Interviewer: The target is UPF0178 protein Helmi_09130 from Heliobacterium modesticaldum: MKLLIDADACPREVLRTSLELGRRFQVPVWTVASFNHVIASDRHVVVGGAAQETDIKVMNLAEPGDVAVTQDFGLAAMLIGKGVRCLGPSGRLYDAERIDLLLEERELKARFRRGGGRTKGPKKRTAEEDRRFAGALETLLREWNG

The starting antibody Fv, numbered sequentially along its heavy (H:) and light (L:) chains: VH: QVQLQESGPGLVKPSETLSLTCTVSGFSIKDDNWHWVRQAPGKGLEWLGVIFNLETPTYNTPFTSRLTISVDTSKNQFSLKLSSVTAADTAVYYCAREEGSPINHWGQGTLVTVSS VL: EIVLTQSPDFQSVTPKEKVTITCRASQSLRGLLHWYQQKPDQSPKLLIKHASELQSGIPSRFSGSGSGTDFTLTINSLEAEDAATYYCQQTVKQRKTFGQGTKLEIK

The two are predicted to dock like this:
């Protein structure tokens, strides 16, 4: 089992927590990004700047039983189909039904905005979200260590 | 090509420590998970433990008090020590590599006999 | 601890027959079940990973299926060189377990 981090939009605290818990539970942490600055992961994979290169690379590296960290619901849906459990930066563990609902909500909000309506922007990240993410990841890694 | 070679004494006296070394060639020991597995004559496979480079090893529960797995990165080797051996520890000992999951490369194995 | 129970322990088989070996787990493996072949006096060899992924160089007469707690290794049209002991292994936990083995012999 390894942790795959989609690092292009990963909050700093989520990355730090993933690296810390990965070491604590002896789980390799691989980061994938379109940038090449130093990350102290077990493997940092750099891709080009094209919009889908990170997603394609994460899909290619993923194996059944891995855990992935991503905000991208489209990527999460593909990974779940490959037997990968996906954890959002808010601490939410995704399943196929939940991903479909979240994709529908995102499309409905986009249609509303194109029609001139307003929606709430993304919430600012909170300390409570950081705690929820750490707890959810630790639960998965404790299950692994058993 | 990745190759794993077990080495160490083929005969160990009861109550002594069994010590084996696995030499890895063609790949850095830092990148994967490294296992010890044994097989008593005519018996099934018994998983002993695993180490990822310089991390704390995880051992099979019956062996937690007797088993030590360690890594020497300068020699690209990992080692097994099993203390207080008895005749029940007579087995073929395999070192093995886990690239991704599961174990996908095995050494040839070495027979260790525990006898007076 | 995850216990893997194989069936049968031993089977004497005729060449070209279809052979089925089962592995039952004490808890769900989420498809993280693997099959090894061990010929006499040889190291184990990985045949199938993740329940159904046939490894490179393994003949297509080998297949795997199952999910959750019940898994099957199938050999369609057994050949003489398939005489071996077969083991299942789980990787759901960091501590690995093997099944007790299934020995196939040729009649």
């Amino acid at each position: 089992m390894k942790l795959l981090i989609d690092a292009d939009a990963c909050p700093r605290e989520v990355l730090r927590t993933s690296l810390e818990l990965g070491r604590r539970f002896q789980v390799p942490v691989w980061t994938v990004a379109s940038f090449n600055h130093v990350i102290a992961s077990d493997r940092h994979v750099v891709v080009g700047g094209a919009a889908q290169e990170t997603d394609i690379k994460v899909m290619n590296l993923a194996e059944p039983g891995d855990v992935a960290v991503t905000q991208d619901f489209g990527l999460a849906a593909m990974l779940i189909g490959k037997g990968v459990r996906c954890l959002g930066p808010s601490g939410r563990l995704y399943d196929a039904e939940r991903i479909d609902l979240l994709l529908e909500e995102r499309e409905l909000k986009a249609r509303f905005r194109r029609g001139g309506g307003r929606t709430k922007g993304p919430k600012k990240r909170t300390a409570e979200e950081d705690r929820r993410f750490a707890g959810a990841l630790e639960t998965l890694l404790r299950e692994w260590n058993g | 090509q990745v190759q794993l070679q077990e080495s160490g004494p083929g005969l160990v006296k009861p109550s002594e420590t069994l010590s084996l070394t696995c030499t890895v060639s063609g790949f850095s020991i830092k990148d994967d998970n490294w296992h010890w597995v044994r097989q008593a004559p005519g018996k099934g496979l018994e998983w002993l433990g695993v180490i990822f480079n310089l991390e704390t090893p995880t051992y099979n529960t019956p062996f937690t008090s007797r088993l030590t797995i360690s890594v020497d990165t300068s020699k690209n080797q990992f080692s097994l020590k099993l203390s207080s051996v008895t005749a029940a520890d007579t087995a073929v000992y395999y070192c093995a590599r886990e690239e991704g999951s599961p174990i996908n490369h095995w050494g040839q194995g070495t027979l260790v006999t525990v006898s007076s | 601890e995850i216990v893997l129970t194989q069936s049968p322990d031993f089977q004497s088989v005729t060449p070209k027959e279809k052979v089925t070996i089962t592995c039952r787990a004490s808890q769900s493996l989420r498809g993280l079940l693997h099959w090894y072949q061990q010929k006499p006096d040889q190291s184990p060899k990985l045949l199938i990973k993740h329940a159904s992924e046939l490894q490179s160089g393994i003949p297509s007469r080998f297949s795997g299926s199952g999910s959750g707690t019940d898994f099957t290794l199938t050999i369609n049209s057994l050949e003489a060189e398939d005489a071996a002991t077969y083991y299942c292994q789980q990787t759901v936990k960091q501590r690995k377990t093997f099944g007790q083995g299934t020995k196939l012999e040729i009649k």

Designer: Every structure and outcome here is a computed prediction, unconfirmed by experiment.

Interviewer: What comes of H:serine 101 to arginine, L:arginine 30 to glutamate and L:glutamine 94 to valine?

Designer: On the target, H:Ser101 grazes Glu63, L:Arg30 salt-bridges Glu143 near Arg85, and L:Gln94 holds Trp144 through packing and a backbone hydrogen bond. Predicted affinity falls sharply, leaving no reliable pose. The new glutamate may repel Glu143.

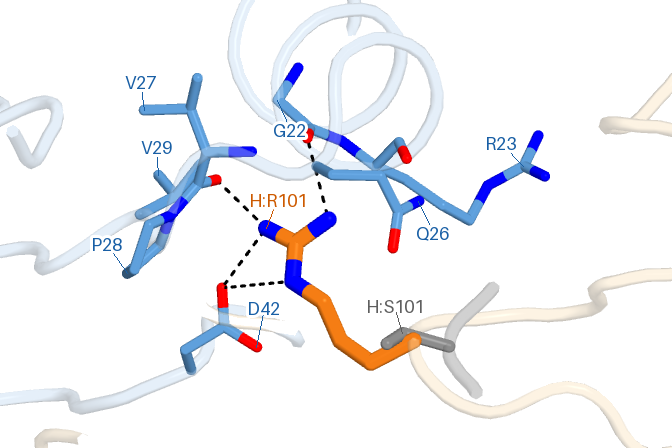
H:serine 101 to arginine near target Gln26 and Pro28, old binder overlaid on the new pose, with the old side chain gray, the new orange and target residues blue. Only one of the repeated predictions is pictured each time, with dashes for its possible hydrogen bonds; some don't hold up in repeat predictions, and the text doesn't count them.

Interviewer: And H:threonine 56 to tyrosine, L:histidine 50 to isoleucine and L:lysine 93 to leucine?

Designer: H:Thr56's backbone hydrogen-bonds to target Gln26, L:His50 rests against target Pro64, and L:Lys93 bonds to target Glu143's backbone. The variant is predicted to weaken binding greatly. Its placement is uncertain, but losing the lysine's bond could contribute.

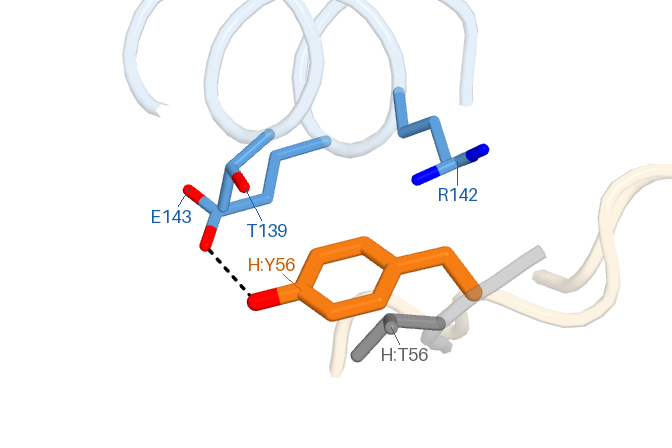
Overlay of H:threonine 56 to tyrosine near target Arg142 and Glu143.

Interviewer: What about H:threonine 56 to serine with L:valine 92 to arginine?

Designer: The threonine bonds to target Gln26; the valine brushes target Trp144. Predicted affinity falls steeply, with no dependable structure to explain why.

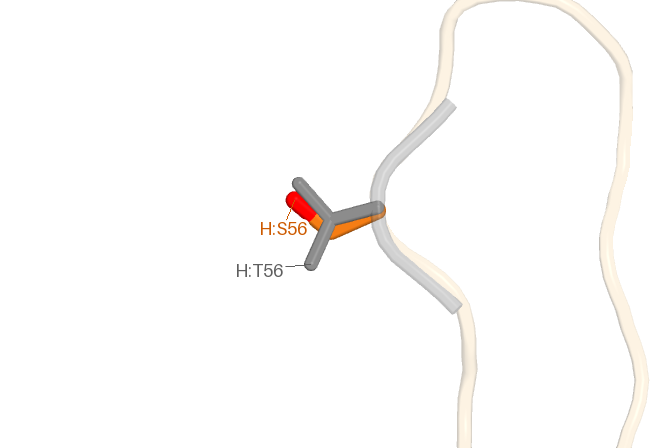
Overlay of H:threonine 56 to serine, with no target residue nearby.

Interviewer: H:glycine 100 to histidine, L:arginine 30 to tyrosine and L:glutamine 94 to valine?

Designer: The originals meet target Glu63, Glu143 and Trp144, respectively. Predicted binding is far weaker and the pose unresolved, perhaps partly because tyrosine cannot form the salt bridge.

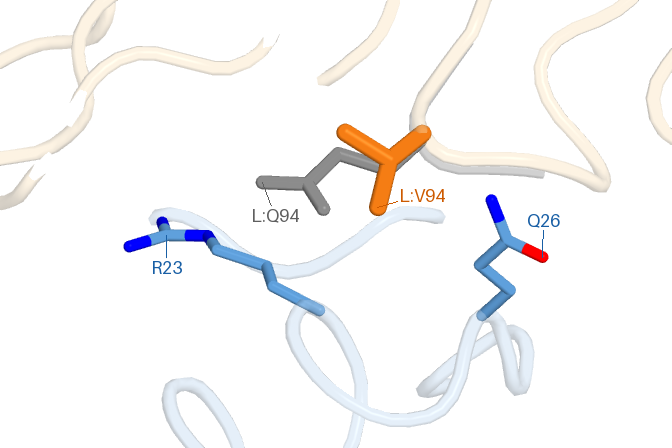
Overlay of L:glutamine 94 to valine near target Arg23 and Gln26.

Interviewer: H:glycine 100 to threonine with L:glutamine 94 to lysine?

Designer: The glycine skims target Glu63; the glutamine holds target Trp144. This pair is predicted to strengthen binding and replaces the starting design as the incumbent. H:Thr100 packs against Glu63, while L:Lys94 keeps the Trp144 contacts and adds a hydrogen bond to target Gln26. Either side chain's extra reach could be responsible.

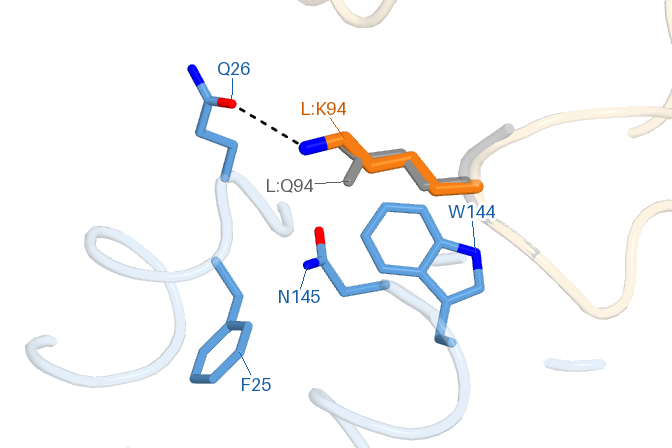
L:glutamine 94 to lysine among target Phe25, Gln26, Trp144 and Asn145.

Interviewer: From there, H:threonine 56 to tyrosine, L:histidine 50 to valine and L:arginine 95 to glutamine?

Designer: The old residues contact target Gln26, Pro64 and Asn145's backbone, respectively. Predicted affinity is about unchanged, so the incumbent stays. In a shifted pose, H:Tyr56 lies along target Gln26 to Pro28 and hydrogen-bonds to Asp42, and H:Asp31 salt-bridges target Arg43. However, L:Gln95 and H:Thr100 lose contacts, plausibly cancelling the gains.

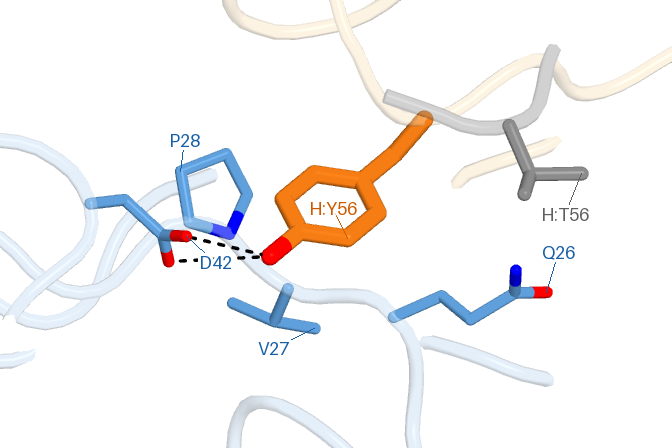
Overlay of H:threonine 56 to tyrosine beside target Gln26, Val27, Pro28 and Asp42.

Interviewer: How about L:arginine 30 to lysine, L:threonine 91 to isoleucine and L:lysine 94 to methionine?

Designer: On the target, L:Arg30 meets Arg85 and Glu143, L:Thr91 grazes Trp144, and L:Lys94 bonds to Gln26 and Trp144. Predicted affinity falls heavily, without a credible pose. Methionine's lack of an amine for hydrogen bonding may matter.

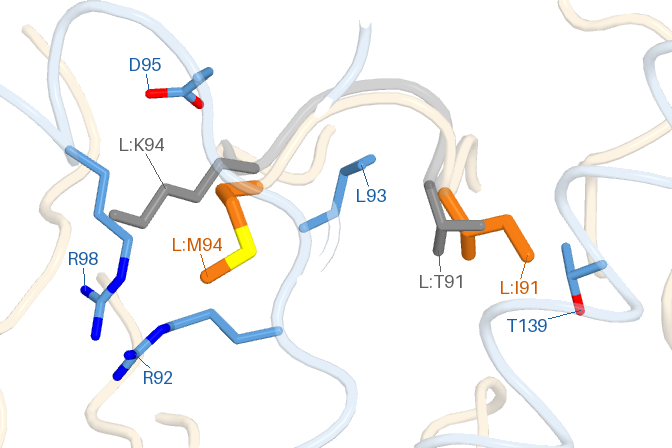
Overlay of L:lysine 94 to methionine and L:threonine 91 to isoleucine near target Arg92 and Asp95.

Interviewer: L:arginine 30 to aspartate, L:lysine 93 to aspartate and L:lysine 94 to isoleucine?

Designer: The first two engage target Glu143, the third target Gln26 and Trp144. These swaps are predicted to weaken binding severely. The pose is unreliable, though two new acids would probably repel Glu143.

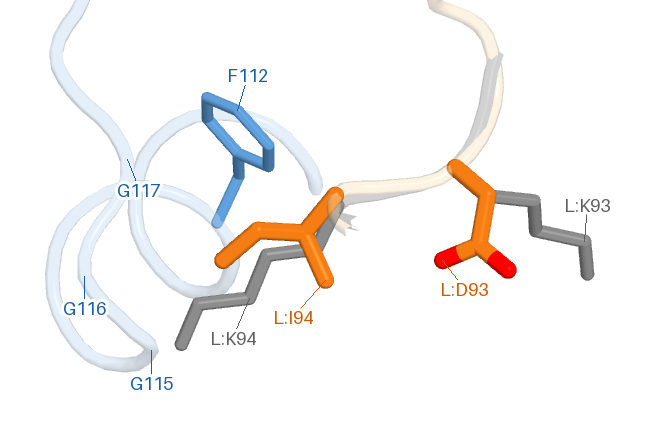
Overlay of L:lysine 94 to isoleucine and L:lysine 93 to aspartate near target Phe112 and Gly116.

Interviewer: L:histidine 50 to phenylalanine with L:lysine 93 to asparagine?

Designer: The histidine touches target Pro64, the lysine target Glu143's backbone. Predicted affinity falls far, and no placement is convincing. Asparagine may be too short to keep that bond.

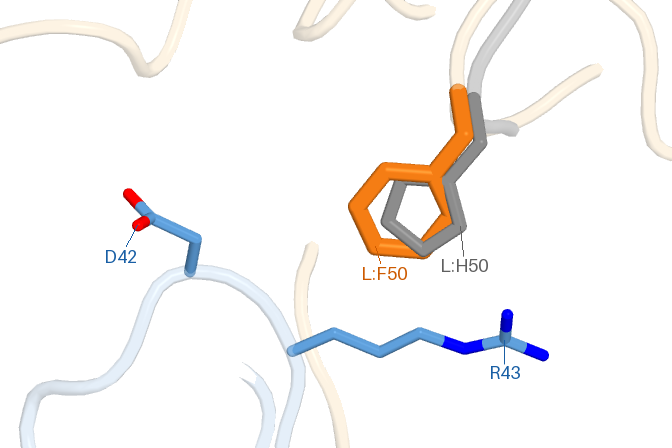
Overlay of L:histidine 50 to phenylalanine near target Asp42 and Arg43.

Interviewer: H:threonine 56 to serine, L:valine 92 to leucine and L:lysine 94 to glutamine?

Designer: Between them, the originals contact target Gln26 and Trp144. Modelled binding is much weaker, with no trustworthy pose. Losing lysine's reach and charge is one possible cause.

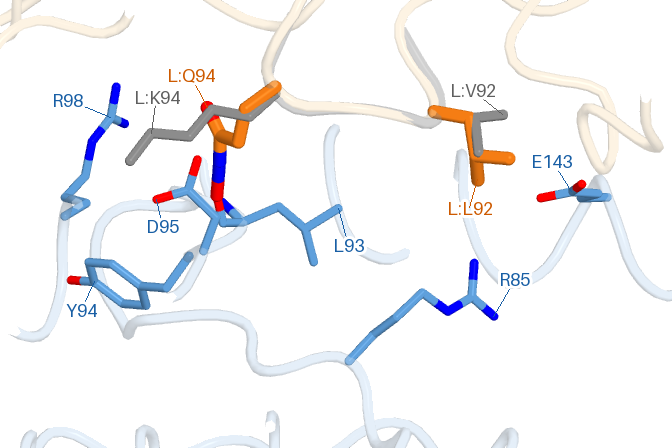
Overlay of L:lysine 94 to glutamine and L:valine 92 to leucine near target Arg85 and Glu143.

Interviewer: H:glutamate 55 to glycine, H:threonine 56 to serine and L:valine 92 to arginine?

Designer: Both heavy-chain residues contact target Gln26; the valine brushes target Trp144. Predicted affinity rises, making this the incumbent. H:Gly55 and H:Ser56 only skim Gln26, but H:Phe52 now packs against it. L:Arg92 salt-bridges target Glu143, and H:Asn53 and H:Thr100 hydrogen-bond to target Asp42 and Glu63. The same serine and arginine fare poorly in the starting design, so their effect seems to depend on H:Gly55, the swaps already carried forward, or both.

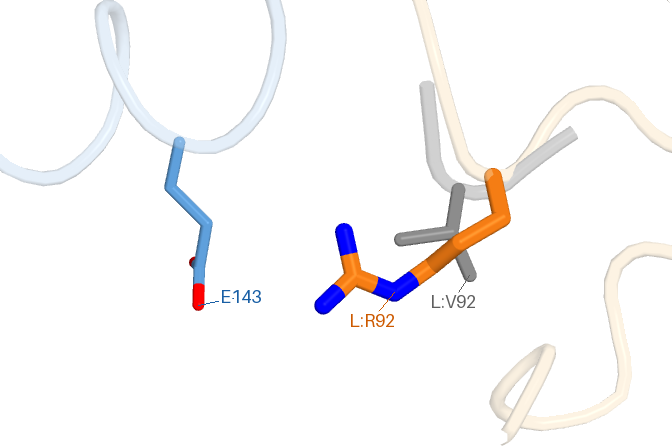
L:valine 92 to arginine beside target Glu143.

Interviewer: What of L:glycine 31 to valine, L:glutamate 53 to threonine and L:glutamine 55 to leucine?

Designer: None of the originals steadily touches the target. The variant is predicted to strengthen binding and becomes the incumbent. Only L:Val31 reaches the target, grazing Pro64, so contacts hardly explain the gain.

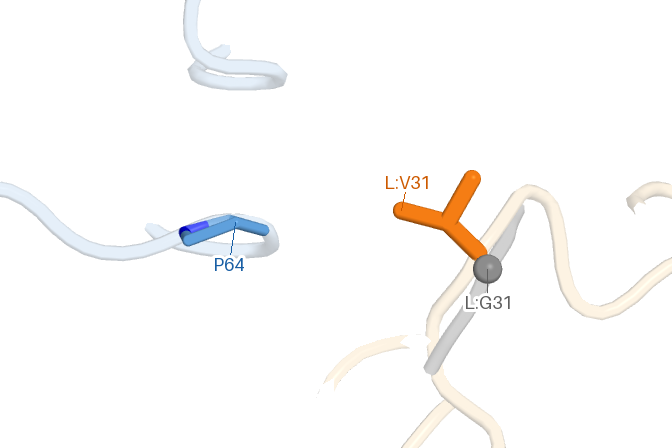
L:glycine 31 to valine beside target Pro64.

Interviewer: H:asparagine 33 to leucine, H:phenylalanine 52 to arginine and L:histidine 50 to methionine?

Designer: On the target, H:Asn33 brushes Pro28, H:Phe52 covers Gln26, Pro28 and Asp42, and L:His50 leans on Glu63 and Pro64. Predicted affinity falls sharply, leaving the pose in doubt. Flexible chains may substitute poorly for the two rings.

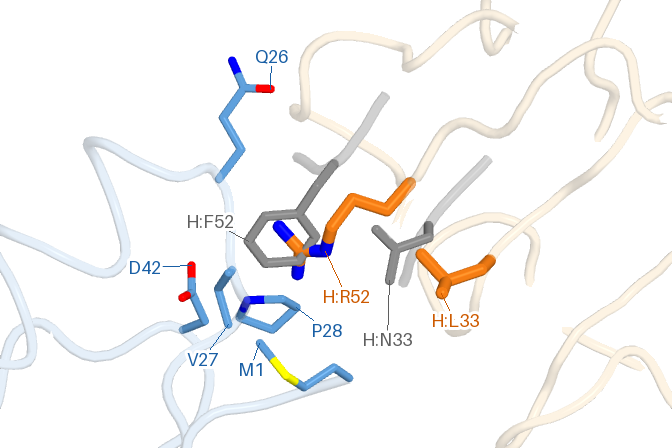
H:phenylalanine 52 to arginine and H:asparagine 33 to leucine near target Gln26, Pro28 and Asp42.

Interviewer: H:asparagine 33 to glutamine with H:leucine 54 to threonine?

Designer: The asparagine grazes target Pro28; the leucine has no stable contact. Predicted affinity holds about level, and the incumbent stays. H:Gln33 packs against Pro28 and H:Glu99 salt-bridges target Arg43, but why the added contacts bring no benefit is unclear.

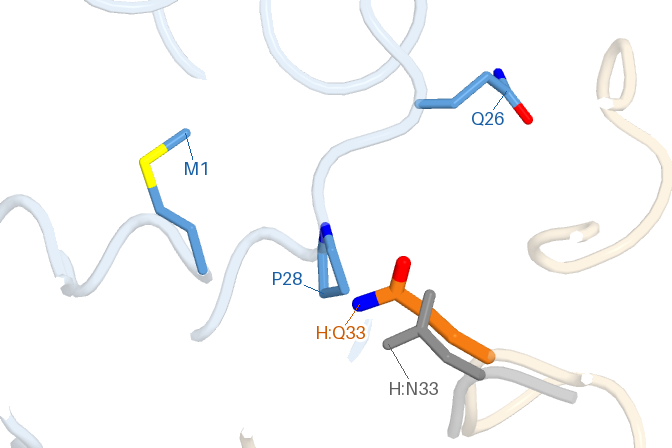
H:asparagine 33 to glutamine near target Met1, Gln26 and Pro28.

Interviewer: Which design is best overall?

Designer: The one carrying H:Gly55, H:Ser56, H:Thr100, L:Val31, L:Thr53, L:Leu55, L:Arg92 and L:Lys94. Its interface is confidently modelled, and its predicted binding is far stronger than the starting design's.

Its sequence: VH: QVQLQESGPGLVKPSETLSLTCTVSGFSIKDDNWHWVRQAPGKGLEWLGVIFNLGSPTYNTPFTSRLTISVDTSKNQFSLKLSSVTAADTAVYYCAREETSPINHWGQGTLVTVSS VL: EIVLTQSPDFQSVTPKEKVTITCRASQSLRVLLHWYQQKPDQSPKLLIKHASTLLSGIPSRFSGSGSGTDFTLTINSLEAEDAATYYCQQTRKKRKTFGQGTKLEIK

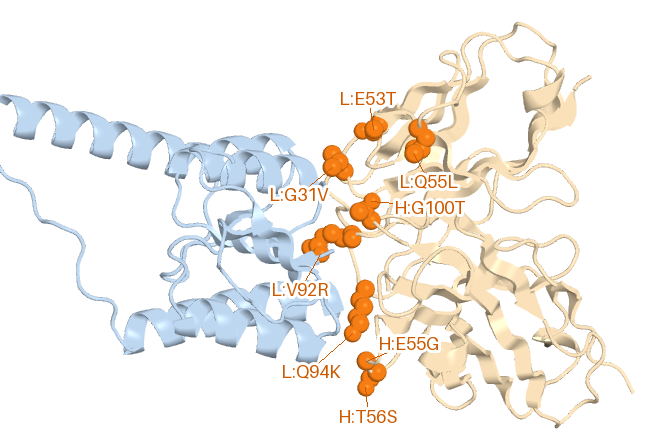
The final complex, target pale blue and binder pale orange, with changed side chains as orange spheres.

Interviewer: What does this target want from a binder?

Designer: The predictions favor long, positive side chains around the target's C-terminal helix: L:Arg92 pairing with Glu143, L:Lys93 and L:Arg95 bonding to the backbone, and L:Lys94 spanning Phe25, Trp144 and Asn145. They also favor rings at H:Phe52 and L:His50 against target Pro28 and Pro64, hydrophobic L:Leu32 on target Pro64 and Gly65, and positive L:Lys49 beside target Glu63.

They discourage acids facing target Glu143. Every variant replacing L:Arg30 or L:Lys93, or making L:94 hydrophobic, has far weaker predicted binding, although grouped swaps leave each position's share uncertain.